The target is an HTH iclR-type domain-containing protein from Rhodobacterales.

Target sequence: MNDIRARLDGVRREIEKLKAQESLLLDMLDETPAPKQVRAAKGSVKTTVLDLLDEVGRSGLNAATAVDLAKEKGIDLERGSVSSLLSRLKTDGIVTYDGSAYRLKKFTEMPGITPLRTSSDRSF

Starting nanobody, numbered sequentially along the chain: QVQLVESGGGLVQAEGSLRLSCLVSGDTSRTYSMGWYRQAPGKQREFVARIFSSGHPNYADSVRGRFTISKDNSKKTLYLQMGSLQPEDTAVYYCRLGSYYDYWGQGTQVTVSS

Predicted starting complex, target first:
């Protein structure tokens, strides 16, 4: 319907007004409140991923969720680099993998969570 | 513009359950995650749970095993199923949409009585 197109045009005009207001406010602050200025370096990737793993604790991360969480923090990680790093961290014994997520080794055991077993539970 | 409307809060007995809902409207492009935070009186707001666009969840240690986050993309709704509730879970619960800008709901009160 032409009504829907007219509404869309109105929304587009409002978006442009808001963008202009945003630009003006940024200028008035005389600083760049950085909307996520994303960049990544090889050393930065490892430090960033380890910090993310520490933040998420026992929930863990995979390469996709690590990239997403980094983006929320204004950091653009290359997914291939993250995937390779997570695999290497697993091989080095720094993280464990449960089939869906990696986590720092310190988060694979929790105080007060012990599997139940009997003293007679032995393999024969 | 994005709006987040929480519902499902209320008063519940200890060991009870509640399900919170968050209806999301507006432009949700560039959403990286959606989540729940809570704030008890006199405390800082704390992370409860998030779900990434992929569907992978994260939980705070204090709620792991008791709370389940989920989403229904067709209804644009985020859920928090809260089980085994304790008095220390009493707080205002906020829905958050993690994107280029952080969007927050108005909050819904959850009160757990002993």
């Amino acid at each position: 319907m032409n009504d829907i197109r007219a509404r869309l045009d109105g929304v587009r005009r409002e978006i442009e007004k808001l963008k202009a207001q945003e630009s003006l406010l940024l200028d008035m602050l005389d600083e760049t409140p950085a909307p996520k200025q994303v960049r990544a370096a090889k050393g930065s990737v490892k430090t960033t991923v380890l910090d993310l793993l520490d933040e998420v604790g026992r929930s863990g991360l995979n390469a996709a969720t690590a990239v997403d969480l980094a983006k929320e923090k204004g950091i653009d990680l290359e997914r291939g680099s993250v995937s390779s790093l997570l695999s290497r961290l697993k091989t080095d014994g720094i993280v464990t993998y449960d089939g869906s997520a990696y986590r720092l080794k310190k988060f694979t055991e929790m105080p007060g969570i012990t599997p139940l077993r009997t003293s007679s539970d032995r393999s024969f | 513009q994005v709006q987040l409307v929480e519902s499902g809060g209320g008063l519940v007995q200890a060991e009870g359950s509640l399900r919170l809902s968050c209806l999301v409207s507006g432009d949700t492009s560039r959403t990286y995650s959606m989540g729940w935070y809570r704030q008890a009186p006199g405390k800082q707001r704390e992370f409860v749970a998030r779900i990434f666009s992929s569907g992978h969840p994260n939980y705070a240690d204090s709620v792991r095993g008791r709370f389940t986050i989920s989403k229904d993309n067709s209804k644009k709704t985020l859920y928090l199923q809260m089980g085994s509730l304790q008095p220390e879970d009493t707080a205002v619960y906020y829905c958050r949409l993690g994107s280029y800008y952080d969007y927050w709901g108005q909050g819904t009160q959850v009160t757990v009585s002993s």

Every structure and every effect on binding here is a computer prediction, not a measurement.

We begin in the binder's CDR3, with G to S at position 98. The glycine only grazes the target's E72. This variant's affinity is estimated to be higher than that of the starting design. The serine hydrogen-bonds to the target's K36 and rests against E72, so a small hydroxyl probably suits the space between these opposite charges. The binder's R50 also gains a salt bridge to E72, and its N58 a hydrogen bond to the backbone of the target's V56. This becomes the running best.

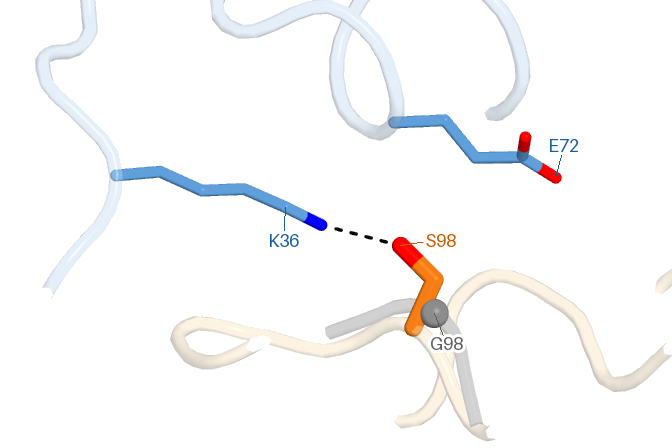
G to S at position 98 beside the target's K36 and E72, with the old side chain gray, the new one orange and target residues blue. Each close-up shows one of several predicted models, with close polar atoms joined by dashes; some don't hold up in repeat predictions, and the text doesn't count them.

The next mutant combines Y to W at position 32, F to N at position 52 and Y to L at position 101. Y32, in CDR1, lies against the target's D68 and K71; F52, in CDR2, covers its T65, D68 and L69; and Y101, in CDR3, meets its P33, A34 and P35. The predicted hold on the target? Far looser. No reliable binding arrangement emerges. Altering these aromatic contacts may spoil the fit, but we can't single out an edit.

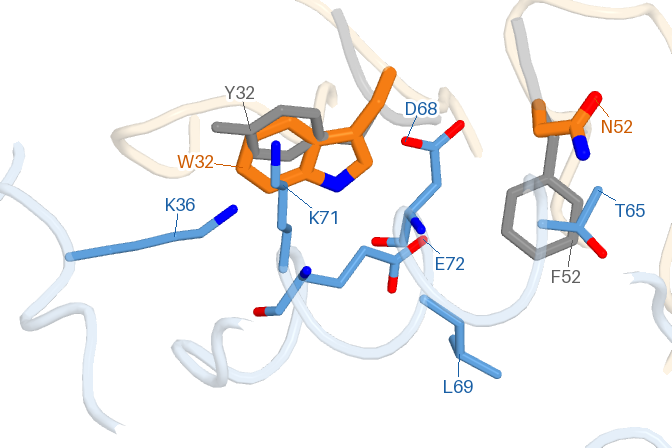
The edits at 32 and 52, laid onto the earlier pose near the target's D68, L69 and K71.

Now take R to H at position 50, in CDR2. The arginine forms salt bridges with the target's E55 and E72 and leans on its L69. Here's what the edit is predicted to do: it lowers affinity. The binder docks differently, with the histidine against the target's K73. Shorter and mostly uncharged, histidine probably can't span the glutamates. We keep the arginine.

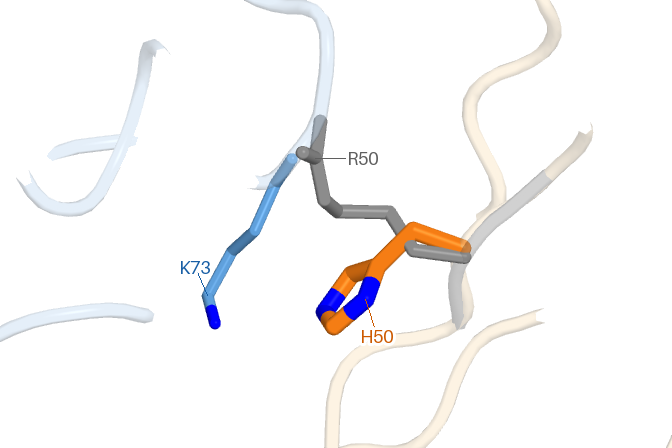
R to H at position 50, with the target's K73.

Back in CDR3, we have S to D at position 98, where the serine bonds to the target's K36 and touches E72. This variant's affinity is estimated to be far lower than that of the running best, and its placement is uncertain. Aspartate could pair with the lysine, but it would also bring negative charge up to E72, which may be the greater cost.

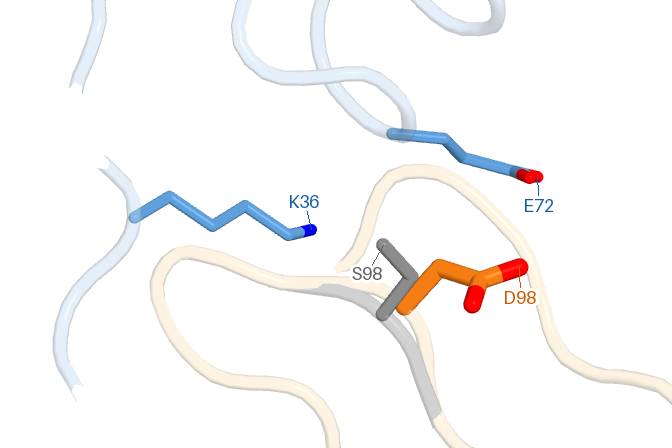
S to D at position 98, laid onto the earlier pose beside the target's K36 and E72.

Next comes N to W at position 58, in CDR2. The asparagine nestles against the target's V56 and S59 and hydrogen-bonds to the V56 backbone. The modelled grip is much looser, and no convincing complex forms. Tryptophan is probably too bulky to replace a compact amide so close to the target's main chain.

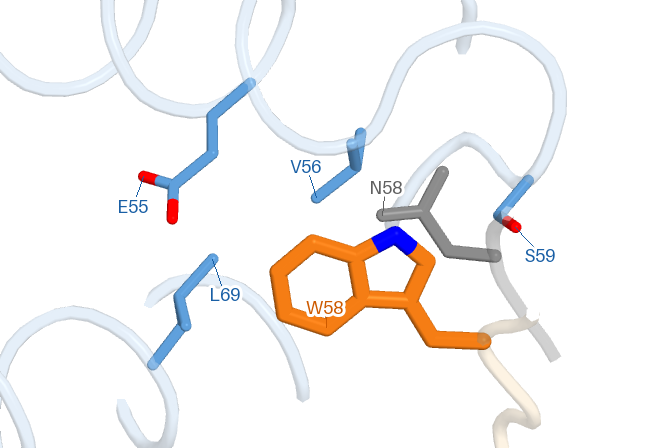
N to W at position 58, with the target's E55, V56, S59 and L69.

This mutant carries T to V at position 28, H to F at position 56 and S to T at position 99. T28, in CDR1, has no lasting contact. H56, in CDR2, touches the target's T65 and hydrogen-bonds to the backbone of its S59 and G60, while the backbone of S99, in CDR3, bonds to the target's K36. Here's what these edits do in the model: they raise affinity.

V28 still makes no regular contact, and T99 keeps the backbone bond. F56 trades hydrogen bonds for packing across the target's S59, G60, T65 and A101. Elsewhere, the binder's R30 gains a salt bridge to D68, and its Y100 reaches the target's K19. The phenyl ring is a plausible contributor, but no edit is tested alone. All three enter the running best.

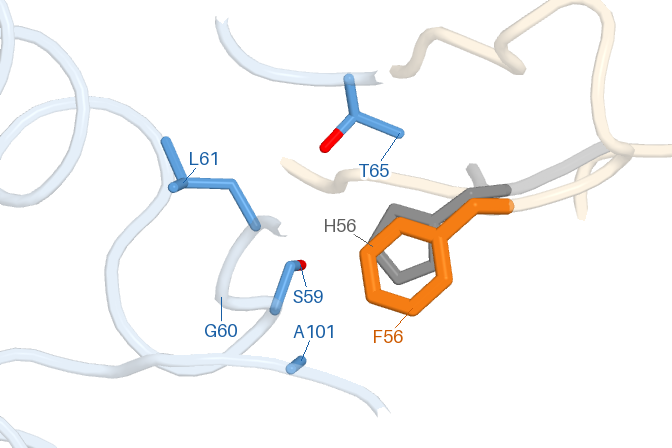
H to F at position 56, among the target's S59, G60, T65 and A101.

Consider Y to R at position 32, S to T at position 98 and Y to K at position 103. Y32 rests on the target's D68 and K71, S98 sits between its K36 and E72, and Y103, in CDR3, touches its P33. The variant's estimated affinity falls far below that of the running best, with no dependable pose. Losing the rings, adding positive charge and crowding position 98 are all possible causes.

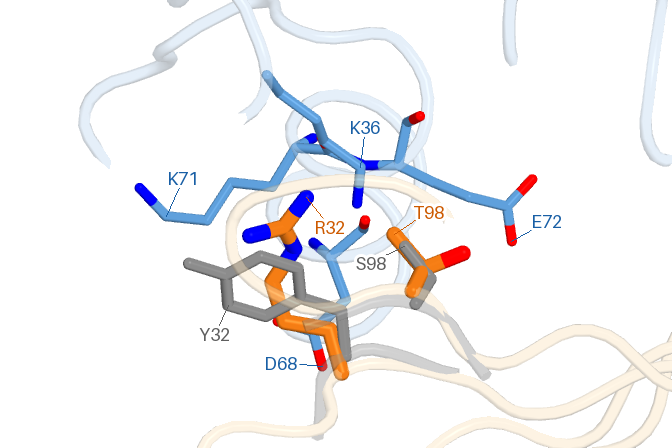
The edits at 32 and 98, laid onto the earlier pose near the target's K36, D68, K71 and E72.

Then we have R to T at position 30, Y to F at position 32 and F to Y at position 52. R30, in CDR1, pairs with the target's D68, while Y32 and F52 lie along the same helix, from T65 to K71. The expected effect on the binder's hold: far looser. The model can't place this mutant with confidence. Threonine cannot keep the salt bridge, though removing one ring's hydroxyl or adding one to the other could matter too.

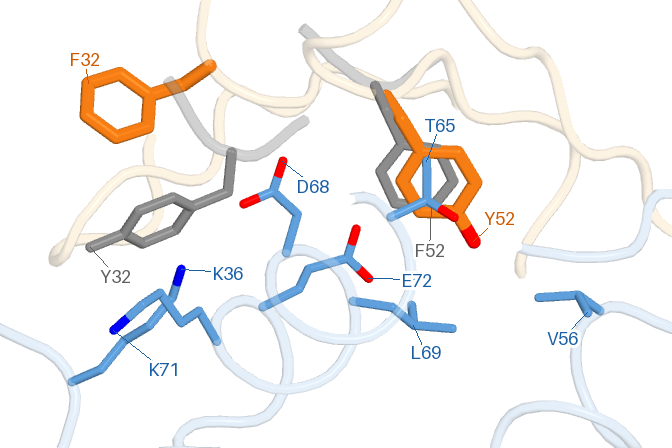
The edits at 32 and 52, laid onto the earlier pose near the target's T65, D68, L69 and K71.

Our next edits are S to T at position 33, S to A at position 53 and S to T at position 54. S33, in CDR1, hydrogen-bonds to the target's E72; S53 and S54, in CDR2, just brush its D68 and T65. Together they are predicted to lower affinity sharply, leaving the docking unresolved. Extra methyl groups may crowd the helix, or the lost hydroxyl may matter; we can't separate these effects.

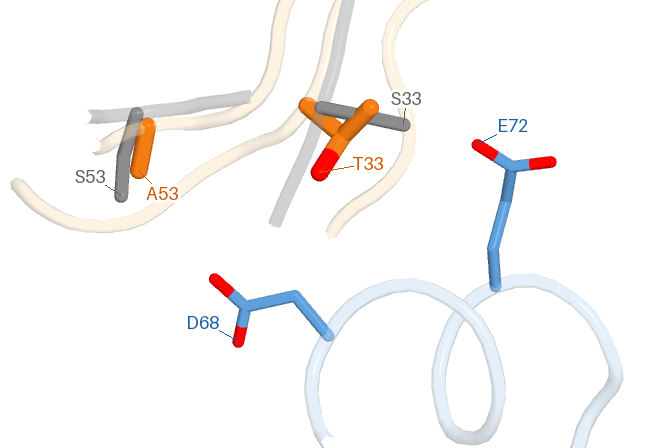
The edits at 33 and 53, laid onto the earlier pose beside the target's D68 and E72.

Now Y to G at position 101, where the tyrosine lies against the target's P33 and P35. This variant's affinity is estimated to be much lower than that of the running best. Glycine makes no lasting contact and the binder shifts, with its R50 no longer packing on E72 and its Y100 leaving the target's K19. Aromatic rings sit well against prolines, so this one probably helps anchor CDR3.

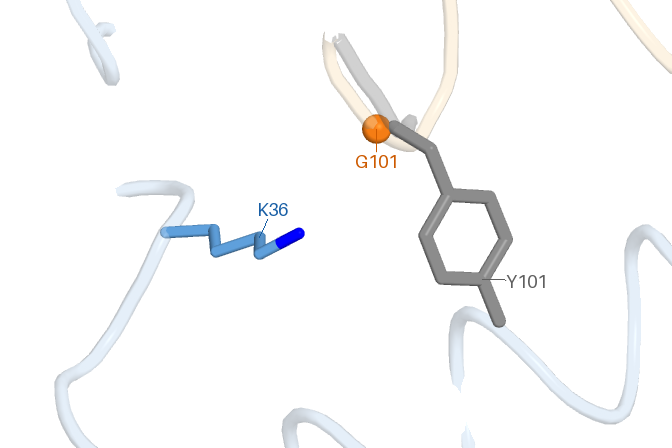
Y to G at position 101, with the target's K36.

Another mutant brings together Y to V at position 32, F to H at position 52 and Y to P at position 101. The old rings at 32 and 52 cover the target's helix around D68, and the one at 101 meets its P33 and P35. The computed hold is far looser, with no clear binding mode. Reduced packing could explain this, as could proline bending CDR3, but the blame can't be assigned.

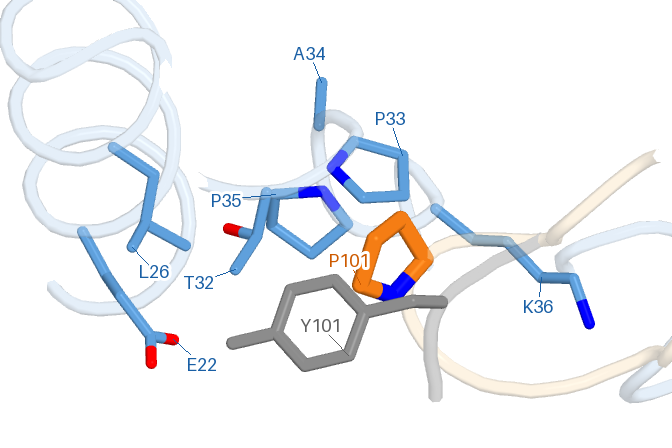
Y to P at position 101, laid onto the earlier pose near the target's E22, L26, P33 and P35.

Further along CDR3 is Y to L at position 103, where the ring touches the target's P33. Here's what that does to predicted affinity: it lowers it greatly. Leucine doesn't maintain contact with the target, and the binder's Y100 loses K19. Being hydrophobic seems insufficient here; the ring's reach and flat face probably count.

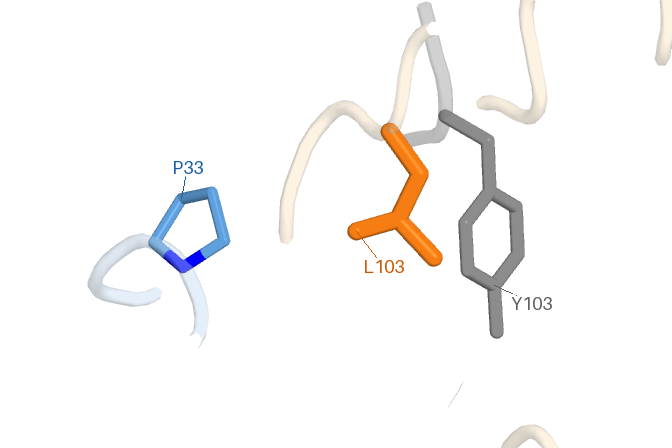
Y to L at position 103, with the target's P33.

Take Y to P at position 100. This tyrosine packs against the target's K19, and its backbone hydrogen-bonds with that of K36. Affinity is estimated to be far lower than for the running best. The backbone bond survives, and the binder's Y101 picks up the target's T32, but the K19 contact disappears, as does R50's packing on E72. The backbone bond alone seems insufficient, and proline may also constrain the loop awkwardly.

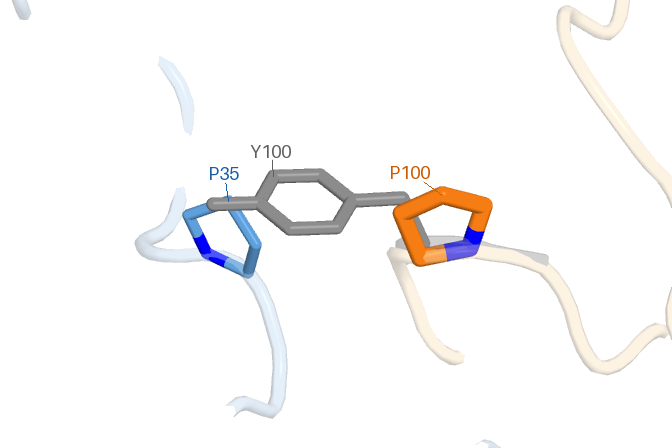
Y to P at position 100, with the target's P35.

Next are Y to D at position 32, R to H at position 50 and F to Y at position 52. Y32 meets the target's D68 and K71, R50 bridges its E55 and E72, and F52 covers its T65, D68 and L69. The predicted grip? Much looser, and no trustworthy pose is found. Removing arginine and adding aspartate probably both suit this acidic surface poorly, though their shares are unknown.

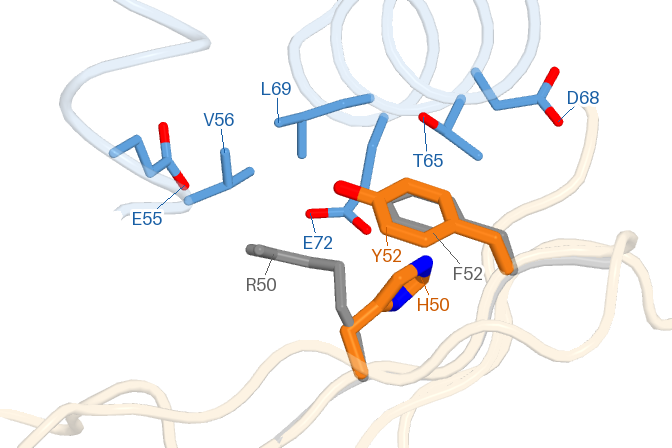
The edits at 50 and 52, laid onto the earlier pose near the target's E55, D68, L69 and E72.

We now see R to H at position 50 alone, this time on the current running best, where arginine still pairs with the target's E55 and E72. The edit is predicted to cut affinity steeply, and the binder finds no settled position. The edits adopted since its earlier test don't appear to compensate for the missing salt bridges.

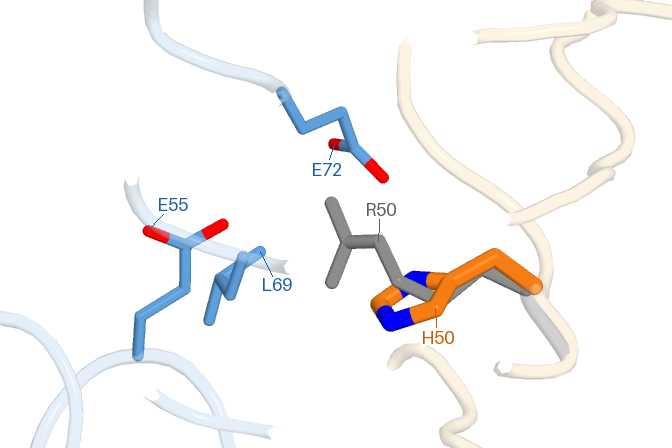
R to H at position 50, laid onto the earlier pose beside the target's E55, L69 and E72.

Here is D to E at position 102, in CDR3, where the aspartate lies against the target's K36. This variant's estimated affinity is far below that of the running best. Glutamate has no persistent contact, the binder moves, and its R50 stops packing on L69 and E72. Since the charge is unchanged, the extra length probably upsets the local geometry.

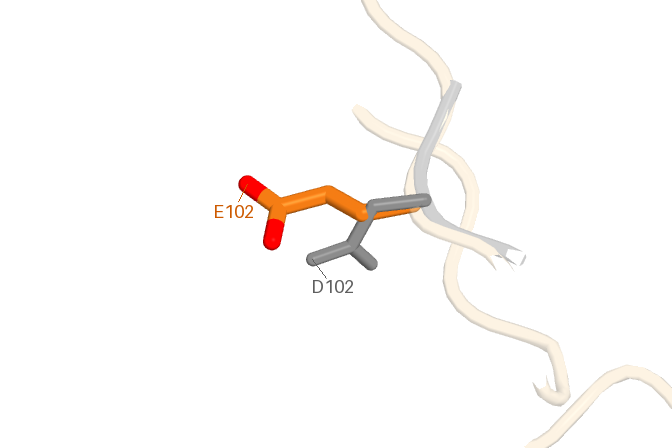
D to E at position 102, with no target residue close enough to be drawn.

Returning to CDR2, we have F to L at position 56. The phenylalanine spreads over the target's S59, G60, T65 and A101. The effect on the modelled hold: far looser. The pose shifts, and leucine retains only T65. A flat ring probably covers this patch better than a branched chain does.

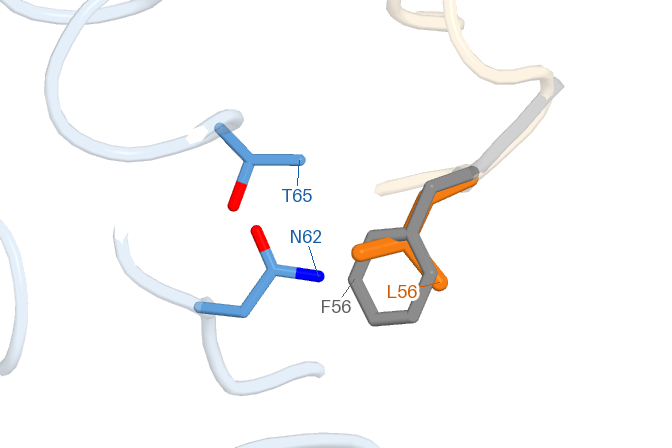
F to L at position 56, with the target's N62 and T65.

Nearby in CDR2 is Y to V at position 59. The tyrosine's backbone hydrogen-bonds to the target's S59. Here's what the edit is expected to do: it raises affinity. Valine keeps that same bond, so the contacts don't explain the gain. We carry it forward.

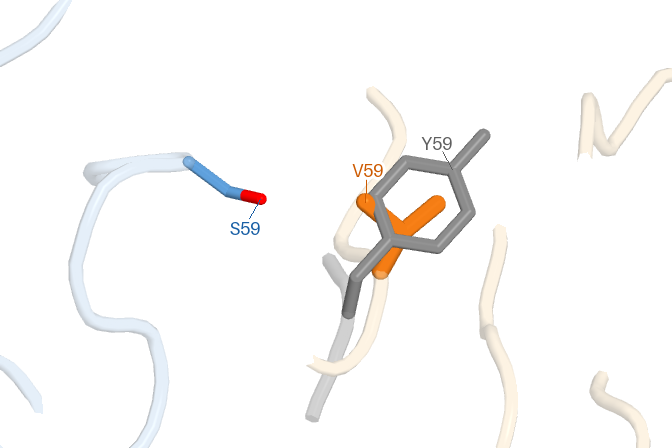
Y to V at position 59, with the target's S59.

That gives us the best design overall, with a confidently modelled interface and predicted binding far stronger than at the start. It carries T to V at position 28, H to F at position 56, Y to V at position 59, G to S at position 98 and S to T at position 99.

Final sequence: QVQLVESGGGLVQAEGSLRLSCLVSGDVSRTYSMGWYRQAPGKQREFVARIFSSGFPNVADSVRGRFTISKDNSKKTLYLQMGSLQPEDTAVYYCRLSTYYDYWGQGTQVTVSS

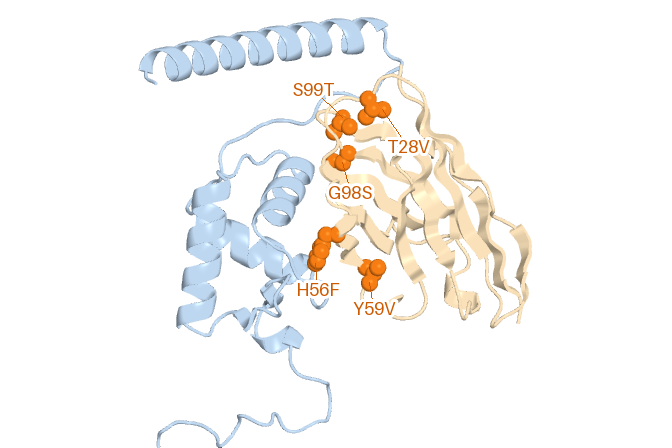
The final complex, with the target pale blue, the binder pale orange and the side chains that differ from the start as orange spheres.

So what does this target want? Facing its acidic helices, the predictions favor a long, positive side chain at binder position 50, with arginine spanning the target's E55 and E72. The binder's R30 and R96 add salt bridges, Y32 and F52 supply packing, and S33 and S53 supply hydrogen bonds. These supporting residues are never edited singly, so their individual needs are less certain.

Around the target's S59 and G60, the predictions favor an aromatic ring at binder position 56, a compact amide at 58 and valine at 59, which makes contact through its backbone.

Along the target's loop from P33 to V38, they favor a small, neutral hydroxyl at binder position 98 and a short acid at 102, both meeting K36. They also favor tyrosines at 100, 101 and 103. In the final model, these line the loop's prolines, with Y100 reaching the target's K19 and Y101 its E22 and L26.

The things to avoid, on these predictions, are histidine at binder position 50, bulk at 58, negative charge at 98, a longer acid at 102, and smaller, nonaromatic replacements for the rings at 56, 100, 101 and 103.